The target was ubiquitin-60S ribosomal protein L40-like, from Percomorphaceae.

Target sequence: MPRIYQVVVHGLRGEKMIIDLCNTEEQMKSMTVLQLKKKIFQKLPEGVGSDDLRLIFGDQALDEDSTLLCKYGVQHLSTIHIVIKVPGGGFPEKGDGGMGDKDKSQSMEKLAKF

Starting minibinder sequence: DEELEKKAPEILIKLLKRHREMVKSGKYKSYSRKFLKKQIKVTNKIIANLQSMLDALIAKGAPFYLRLAIKDNIETFKKHIKRLEQ

Predicted complex (target, then binder):
Amino acid sequence: MPRIYQVVVHGLRGEKMIIDLCNTEEQMKSMTVLQLKKKIFQKLPEGVGSDDLRLIFGDQALDEDSTLLCKYGVQHLSTIHIVIKVPGGGFPEKGDGGMGDKDKSQSMEKLAKF
Amino acid sequence: DEELEKKAPEILIKLLKRHREMVKSGKYKSYSRKFLKKQIKVTNKIIANLQSMLDALIAKGAPFYLRLAIKDNIETFKKHIKRLEQ
Repeated sequence: MPRIYQVVVHGLRGEKMIIDLCNTEEQMKSMTVLQLKKKIFQKLPEGVGSDDLRLIFGDQALDEDSTLLCKYGVQHLSTIHIVIKVPGGGFPEKGDGGMGDKDKSQSMEKLAKF
Repeated sequence: DEELEKKAPEILIKLLKRHREMVKSGKYKSYSRKFLKKQIKVTNKIIANLQSMLDALIAKGAPFYLRLAIKDNIETFKKHIKRLEQ
């Protein structure tokens, strides 16, 4: 039995983080998706909100916060992928004026040319 | 092949980064009818490009996490289109 239970978390480009979870098998068996998300969120770069974060294990999205990790089959050194969404649809809601139309159009054109 | 699986995450990350920069800057606060038409047109192009990428990834059997990342962002941009059309 390992002295510390860990998972390997990967970003989209393969960036690796090792996340320490707990020290006992009993704690590991009782750990929830929410607890894992909190531990991962503490190590994420500035600007990532909890609503933007989705965790993937194999072909399963870990969307049920109250569900135990073991129910998904997550164990010591399991690989978890992070998926980050573009927040809020990505554009401000209608409202205040401000920038000129040309500047906004050029920025959108760059986004479309990937 | 490996090229598409490496290229897709980079494109998505670039798209996310640029989008966050534009939102942070507040450049989209204008109500100009010309600007809104352009936003809708460009956003539809982005959606089409992401959909083409998703179709290719599905055809190659790319990993689930990558397919889901593209799919989630397509849905986000579609929601944005609906807001712009209001």

All structures and effects on binding described here were computed, and none was measured.

## Mutant 1: L16Y+L68I

In the starting binder, L16 of helix 1 lay against target I84 and V86, and L68 of helix 3 against target R54 and I56. With L16Y+L68I, predicted binding improved, and both replacements were carried forward.

Y16 kept the contact with I84 and reached target D52 with a hydrogen bond, while I68 touched only I56. Either the new polar contact or a closer fit of the branched isoleucine could have helped, but this mutant did not separate them.

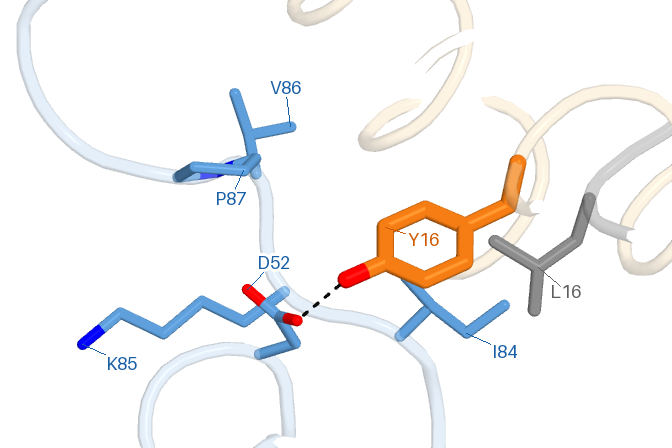
L16Y, with the old side chain in gray, the new one in orange, and target D52, I84, K85, V86 and P87 in blue. In every panel, a dashed line is a polar contact in that particular model; the text counts only contacts that most of the models share.

## Mutant 2: P9A

Binder P9, in helix 1, rested on target L12. The P9A mutant showed essentially unchanged binding in the prediction and was not kept.

Alanine still touched L12, which suggests that a small nonpolar side chain sufficed and the proline ring was dispensable. Elsewhere, binder Q39 gained a hydrogen bond to target S105, and binder E10 parted from target R13.

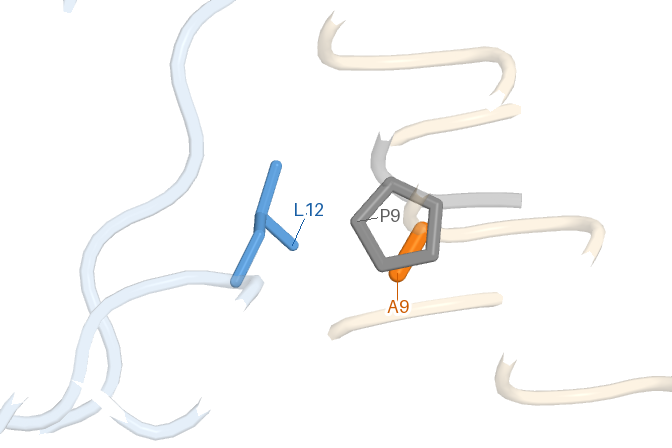
P9A beside target L12.

## Mutant 3: L50E+L66Y

Binder L50, in helix 2, only grazed target F114, and L66, in helix 3, had no lasting contact with the target. The L50E+L66Y mutant was predicted to bind far less strongly than the best design so far and was dropped.

No bound arrangement could be modelled reliably, and the sparse original contacts did not explain so large a loss. A charge or a bulky ring may have disturbed packing among the binder's own helices.

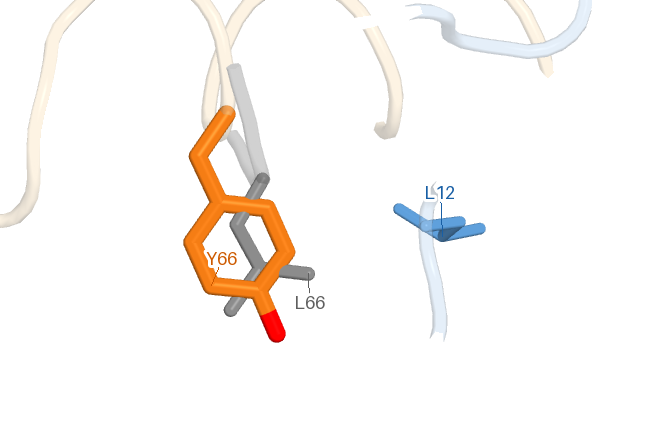
L66Y near target L12, with the mutant superimposed on the earlier design's pose.

## Mutant 4: Y65Q+A69E

In binder helix 3, Y65 covered the target strand residues I56, H81 and V83, and A69 also met V83. Y65Q+A69E was predicted to make a much looser binder than the best design so far, and neither replacement was retained.

The mutant could not be placed on the target with confidence. Removing an aromatic ring and bringing a carboxylate to a largely nonpolar patch were both plausible causes.

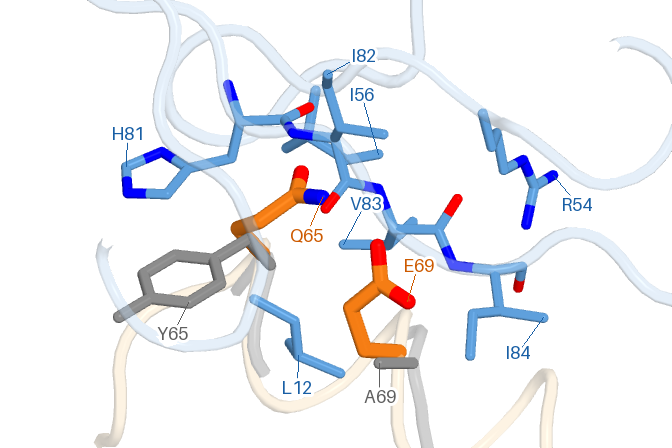
Y65Q+A69E superimposed on the earlier design's pose, with target residues including I56, H81 and V83.

## Mutant 5: K27S

K27, in the loop after binder helix 1, made no consistent contact with the target. With K27S, computed binding held steady, and the lysine stayed.

The backbone of S27 formed a hydrogen bond with the backbone of target E93. Such a bond between loops may do little more than replace bonds to water, which would fit the lack of a gain.

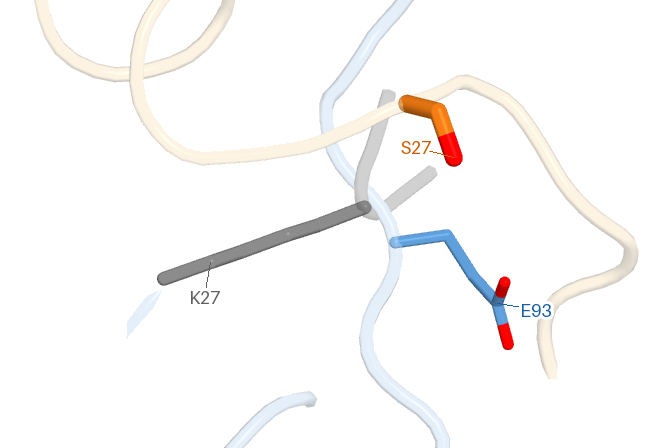
K27S and target E93, with the old binder superimposed on the new pose.

## Mutant 6: Y65N

This replacement changed only binder Y65, the ring lying over target I56, H81 and V83. The Y65N mutant showed far poorer predicted binding and was discarded.

No dependable pose emerged. Asparagine is short and polar, and probably could not cover the strand surface as tyrosine had. As a single replacement, it tied the loss directly to position 65.

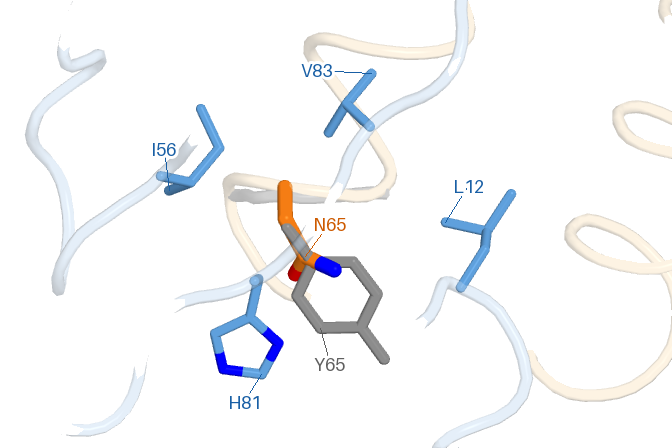
Y65N with target L12, I56, H81 and V83.

## Mutant 7: K14V

Binder K14, in helix 1, just brushed target L111. In the model, the K14V mutant seemed to bind about as strongly as the best design so far, and it was not adopted.

Valine settled against L111. Although the two nonpolar side chains were chemically well matched, their contact apparently added little.

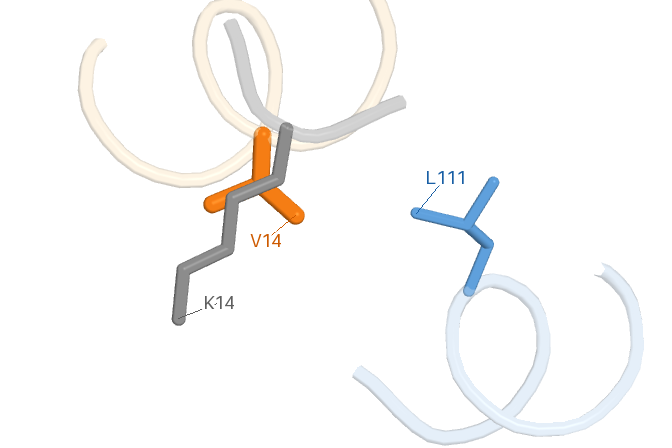
K14V next to target L111.

## Mutant 8: T76I+H80N

Toward the end of binder helix 3, T76 touched target V86, while H80 had no regular partner on the target. T76I+H80N was predicted to make a tighter binder than the best design so far, and both replacements joined L16Y+L68I.

I76 lay against target K85 and P87, and N80 formed a hydrogen bond to the backbone of target G88. Isoleucine suits a proline ring and the hydrocarbon stem of lysine, whereas an amide suits the accessible backbone of a glycine-rich loop. Either match, or both, may have supplied the gain.

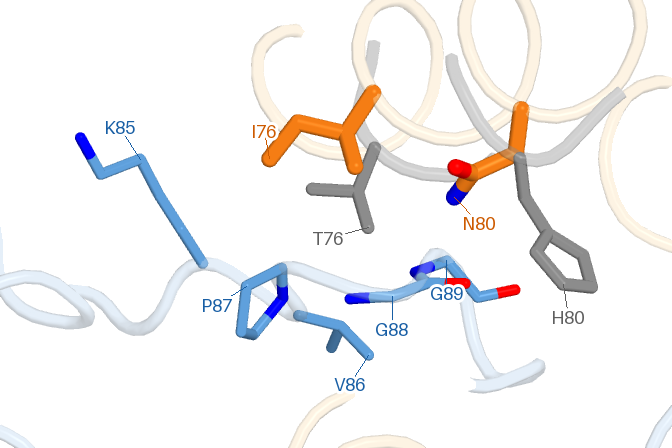
T76I+H80N along target K85, V86, P87, G88 and G89.

## Mutant 9: L15I+N49L

L15 of binder helix 1 contacted target L111. N49 of helix 2 leaned on target F114 and hydrogen-bonded to the backbone of A112 and F114. With L15I+N49L, predicted binding weakened sharply, and the pair was rejected.

Neither new residue held a contact with the target. The pose shifted, and binder Y16 lost its hydrogen bond to target D52. Leucine cannot reproduce the hydrogen bonds of an amide side chain, and isoleucine branches nearer the helix backbone than leucine, so either change could have contributed.

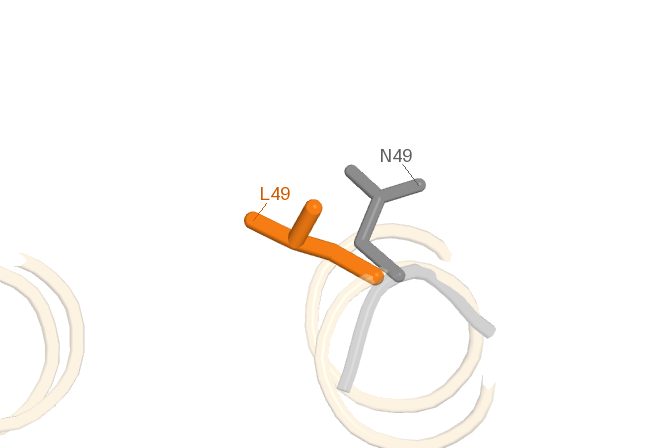
N49L, with the old binder superimposed on the new pose and no target residue near enough to be drawn.

## Mutant 10: Y65R

In the best design so far, binder Y65 sat against target I56 and H81. The Y65R mutant showed poorer computed binding, so tyrosine was retained.

Arginine preserved both contacts and added a hydrogen bond to H81, although binder S32 lost its bond to target D101. The penalty was milder than that of Y65N. A long side chain could probably cover part of the patch, but a hydrogen bond did not appear to compensate for the aromatic ring.

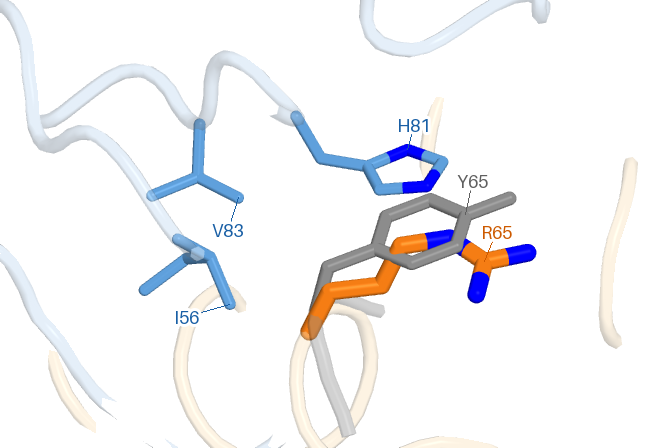
Y65R with target I56, H81 and V83.

## Mutant 11: K17Y+F77I

K17 of binder helix 1 stood near the similarly charged target R13, and F77 of helix 3 touched target V86 and G89. The K17Y+F77I mutant was predicted to bind about as strongly as the best design so far and was set aside.

Y17 made only glancing contact with target V48, and I77 kept V86 but not G89. Relief of charge repulsion may have offset reduced packing, or both effects may have been small.

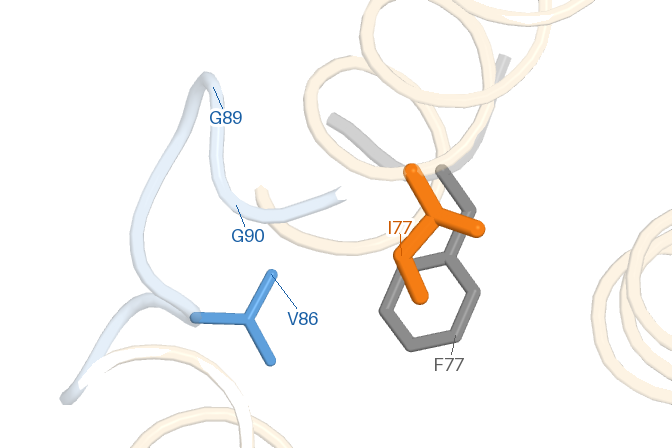
F77I with target V86, G89 and G90.

## Mutant 12: S25P+I46M

S25, late in binder helix 1, had no stable target contact, while I46 of helix 2 met target A112 and F114. By the prediction, S25P+I46M likely made a looser binder than the best design so far, and it was not kept.

P25 remained out of contact, and M46 touched target L111 and A112, giving up F114. Proline lacks a backbone NH and may have distorted the helix end, though the more flexible methionine could also have been responsible.

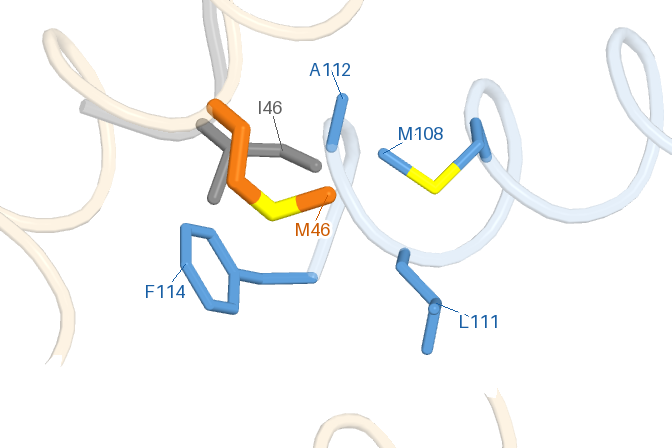
I46M with target M108, L111, A112 and F114.

## Mutant 13: S32K+V42Y

Binder loop residue S32 hydrogen-bonded to target D101, and V42 of helix 2 rested on target M108 and E109. With S32K+V42Y, modelled binding stayed about level, and the design was left as it was.

K32 scarcely reached D101, so the opposite charges yielded no salt bridge. Y42 met the same partners as valine, suggesting that this site had room for a ring but little use for one.

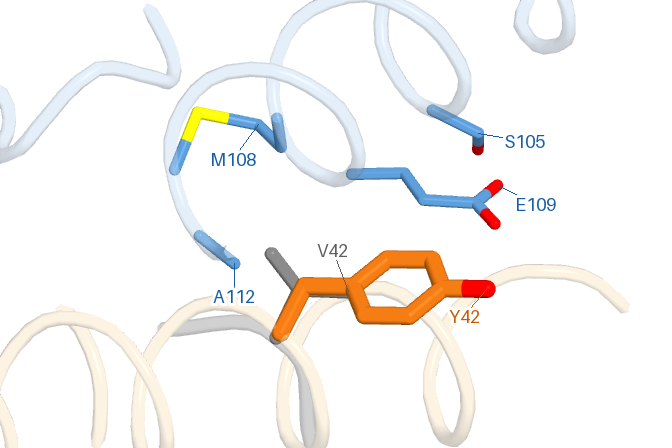
V42Y with target S105, M108, E109 and A112.

## Mutant 14: Y16L

Binder Y16 now lay against target D52, I84, V86 and P87, with hydrogen bonds to D52 and the backbone of G49. The Y16L mutant, which restored the starting residue, showed better predicted binding and became the best design so far.

The pose shifted, and L16 nestled among target I84, V86 and M108. Binder L15 moved from target L111 to V86, and binder H19 gained target P92 and S105. Leucine probably suited this nonpolar cluster well enough to outweigh the lost hydrogen bonds. The result hinted that L68I had driven the first mutant's gain, although the surrounding sequence had changed since then.

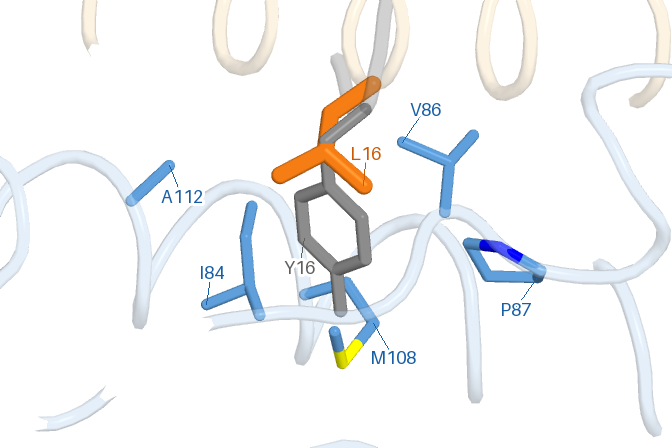
Y16L with target I84, V86, P87, M108 and A112, the old binder superimposed on the new pose.

## Mutant 15: V23Y+A69I

V23 of binder helix 1 contacted target P92 and S105, and A69 of helix 3 faced target V83. The V23Y+A69I mutant was computed to bind far less strongly than the best design so far and went no further.

The model gave no trustworthy placement. Both replacements enlarged side chains already touching the target, so crowding at either site was a reasonable explanation.

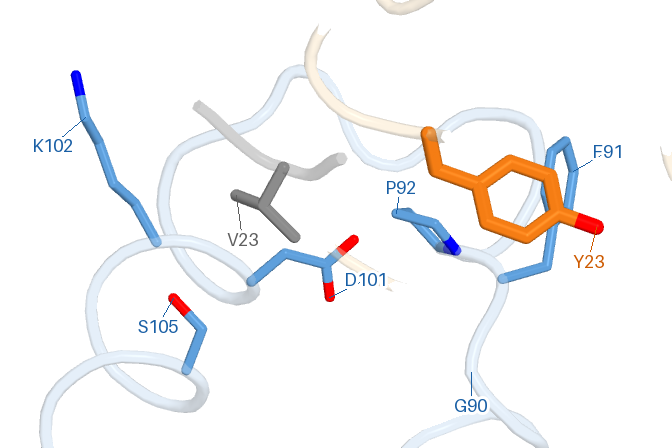
V23Y superimposed on the earlier design's pose, with target residues including F91, P92 and S105.

## Mutant 16: P9V+N80D

Binder P9 touched target L12, while binder N80 lay along target G88 and G89 and hydrogen-bonded to the G89 backbone. P9V+N80D was predicted to make a far looser binder than the best design so far and was rejected.

V9 hardly met L12, and D80 touched G89 while bonding to the backbone of target G90. The binder shifted, drawing its L15 and L16 away from target V86. Aspartate adds a charge and lacks asparagine's hydrogen-bond donor, which may have suited the loop poorly, but the branched valine could equally have displaced helix 1.

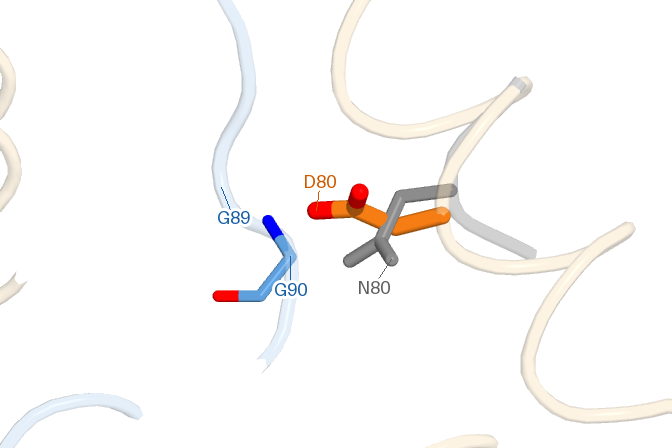
N80D with target G89 and G90, the old binder superimposed on the new pose.

## Mutant 17: A69M

The methyl group of binder A69 sat against target V83. With A69M, predicted binding weakened, and alanine was kept.

Methionine still touched V83, and binder Y65 gained that contact too, but binder F77 lost target G90. A larger residue probably kept helix 3 from seating as well. This agreed with the losses in the mutants containing A69E and A69I, though neither had isolated the position.

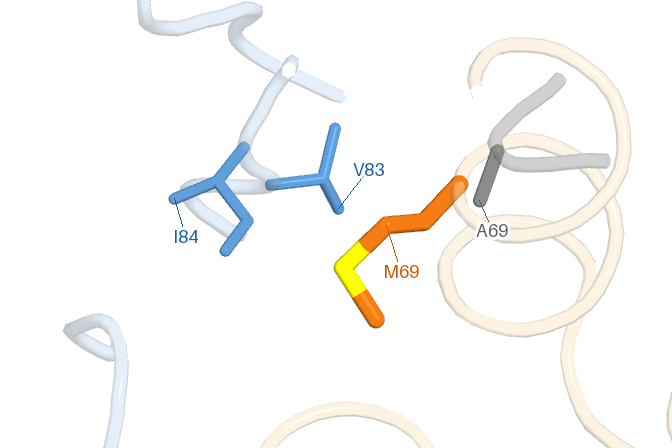
A69M beside target V83 and I84.

## Mutant 18: L16Q

Binder L16 occupied the cluster formed by target I84, V86 and M108. The L16Q mutant showed much poorer binding in the prediction and was discarded.

Glutamine still touched I84 and V86 and hydrogen-bonded to the I84 backbone, but it lost M108. The pose shifted, and binder H19 left target P92. As with tyrosine, a hydrogen bond from this position seemed to be worth less than leucine's nonpolar fit.

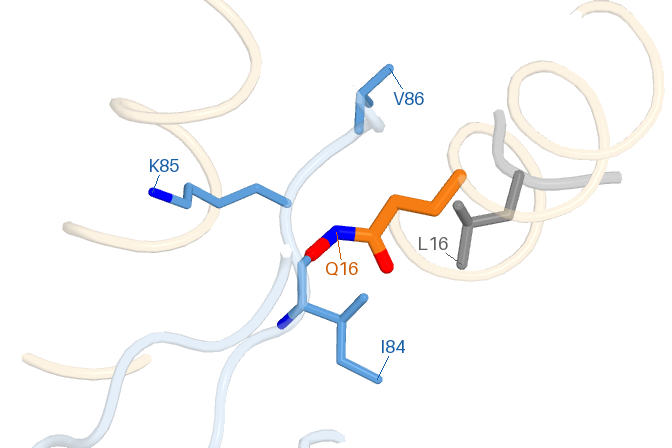
L16Q with target I84, K85 and V86, the old binder superimposed on the new pose.

## Mutant 19: R83K

R83 of binder helix 3 hydrogen-bonded to the backbone of target G88 and F91 and lay against E93. The R83K mutant was predicted to bind about as strongly as the best design so far, and arginine remained.

Lysine lost those hydrogen bonds and only skimmed E93. The bonds apparently contributed little, although the retained positive charge may still have been useful near the glutamate.

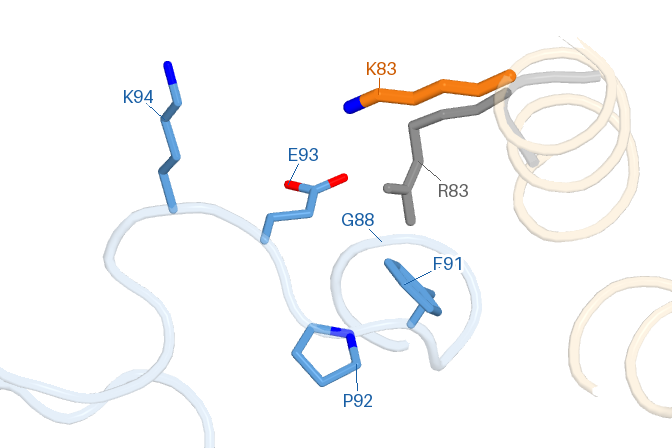
R83K with target G88, F91, P92, E93 and K94.

## The resulting design

The best design overall was mutant 14, which differed from the start by L68I+T76I+H80N. It was predicted to bind far better than the starting design, and its interface was modelled with confidence.

Final sequence: DEELEKKAPEILIKLLKRHREMVKSGKYKSYSRKFLKKQIKVTNKIIANLQSMLDALIAKGAPFYLRIAIKDNIEIFKKNIKRLEQ

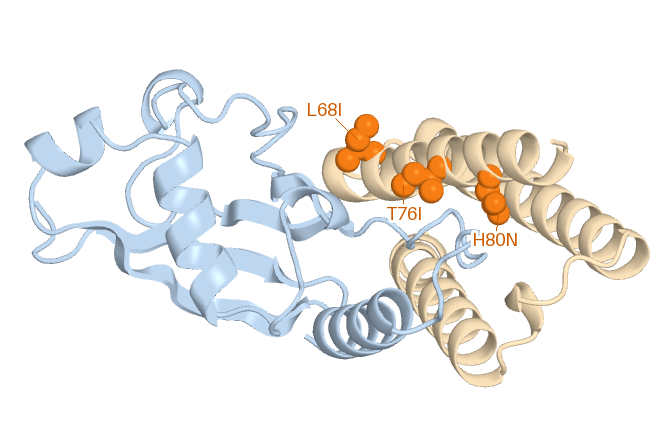
The whole final complex, with the target in pale blue, the binder in pale orange and the side chains that differ from the start as orange spheres.

## What the target wants from a binder

The predictions favored a binder whose helices 1 and 3 covered the target's nonpolar strand surface and the adjoining loop. Single replacements gave the clearest preferences: leucine at binder position 16 against target I84, V86 and M108, an aromatic tyrosine at 65 over target I56 and H81, and a small alanine at 69 against target V83.

Paired replacements supported isoleucine at binder positions 68 and 76, beside target I56 and K85 respectively, and a neutral amide at 80 for the target's glycine-rich backbone. Binder D72 formed a salt bridge with target R54, and binder N73 bonded to the backbone of target I84 and V86, but neither was varied.

The predictions disfavored polar substitutes at binder positions 16 and 65 and extra bulk at 69. They also counselled caution with replacements that might disturb the binder's own helices, even where these hardly met the target. An added hydrogen bond was no assurance of better predicted binding, and close nonpolar fit at the main contacts appeared to matter more.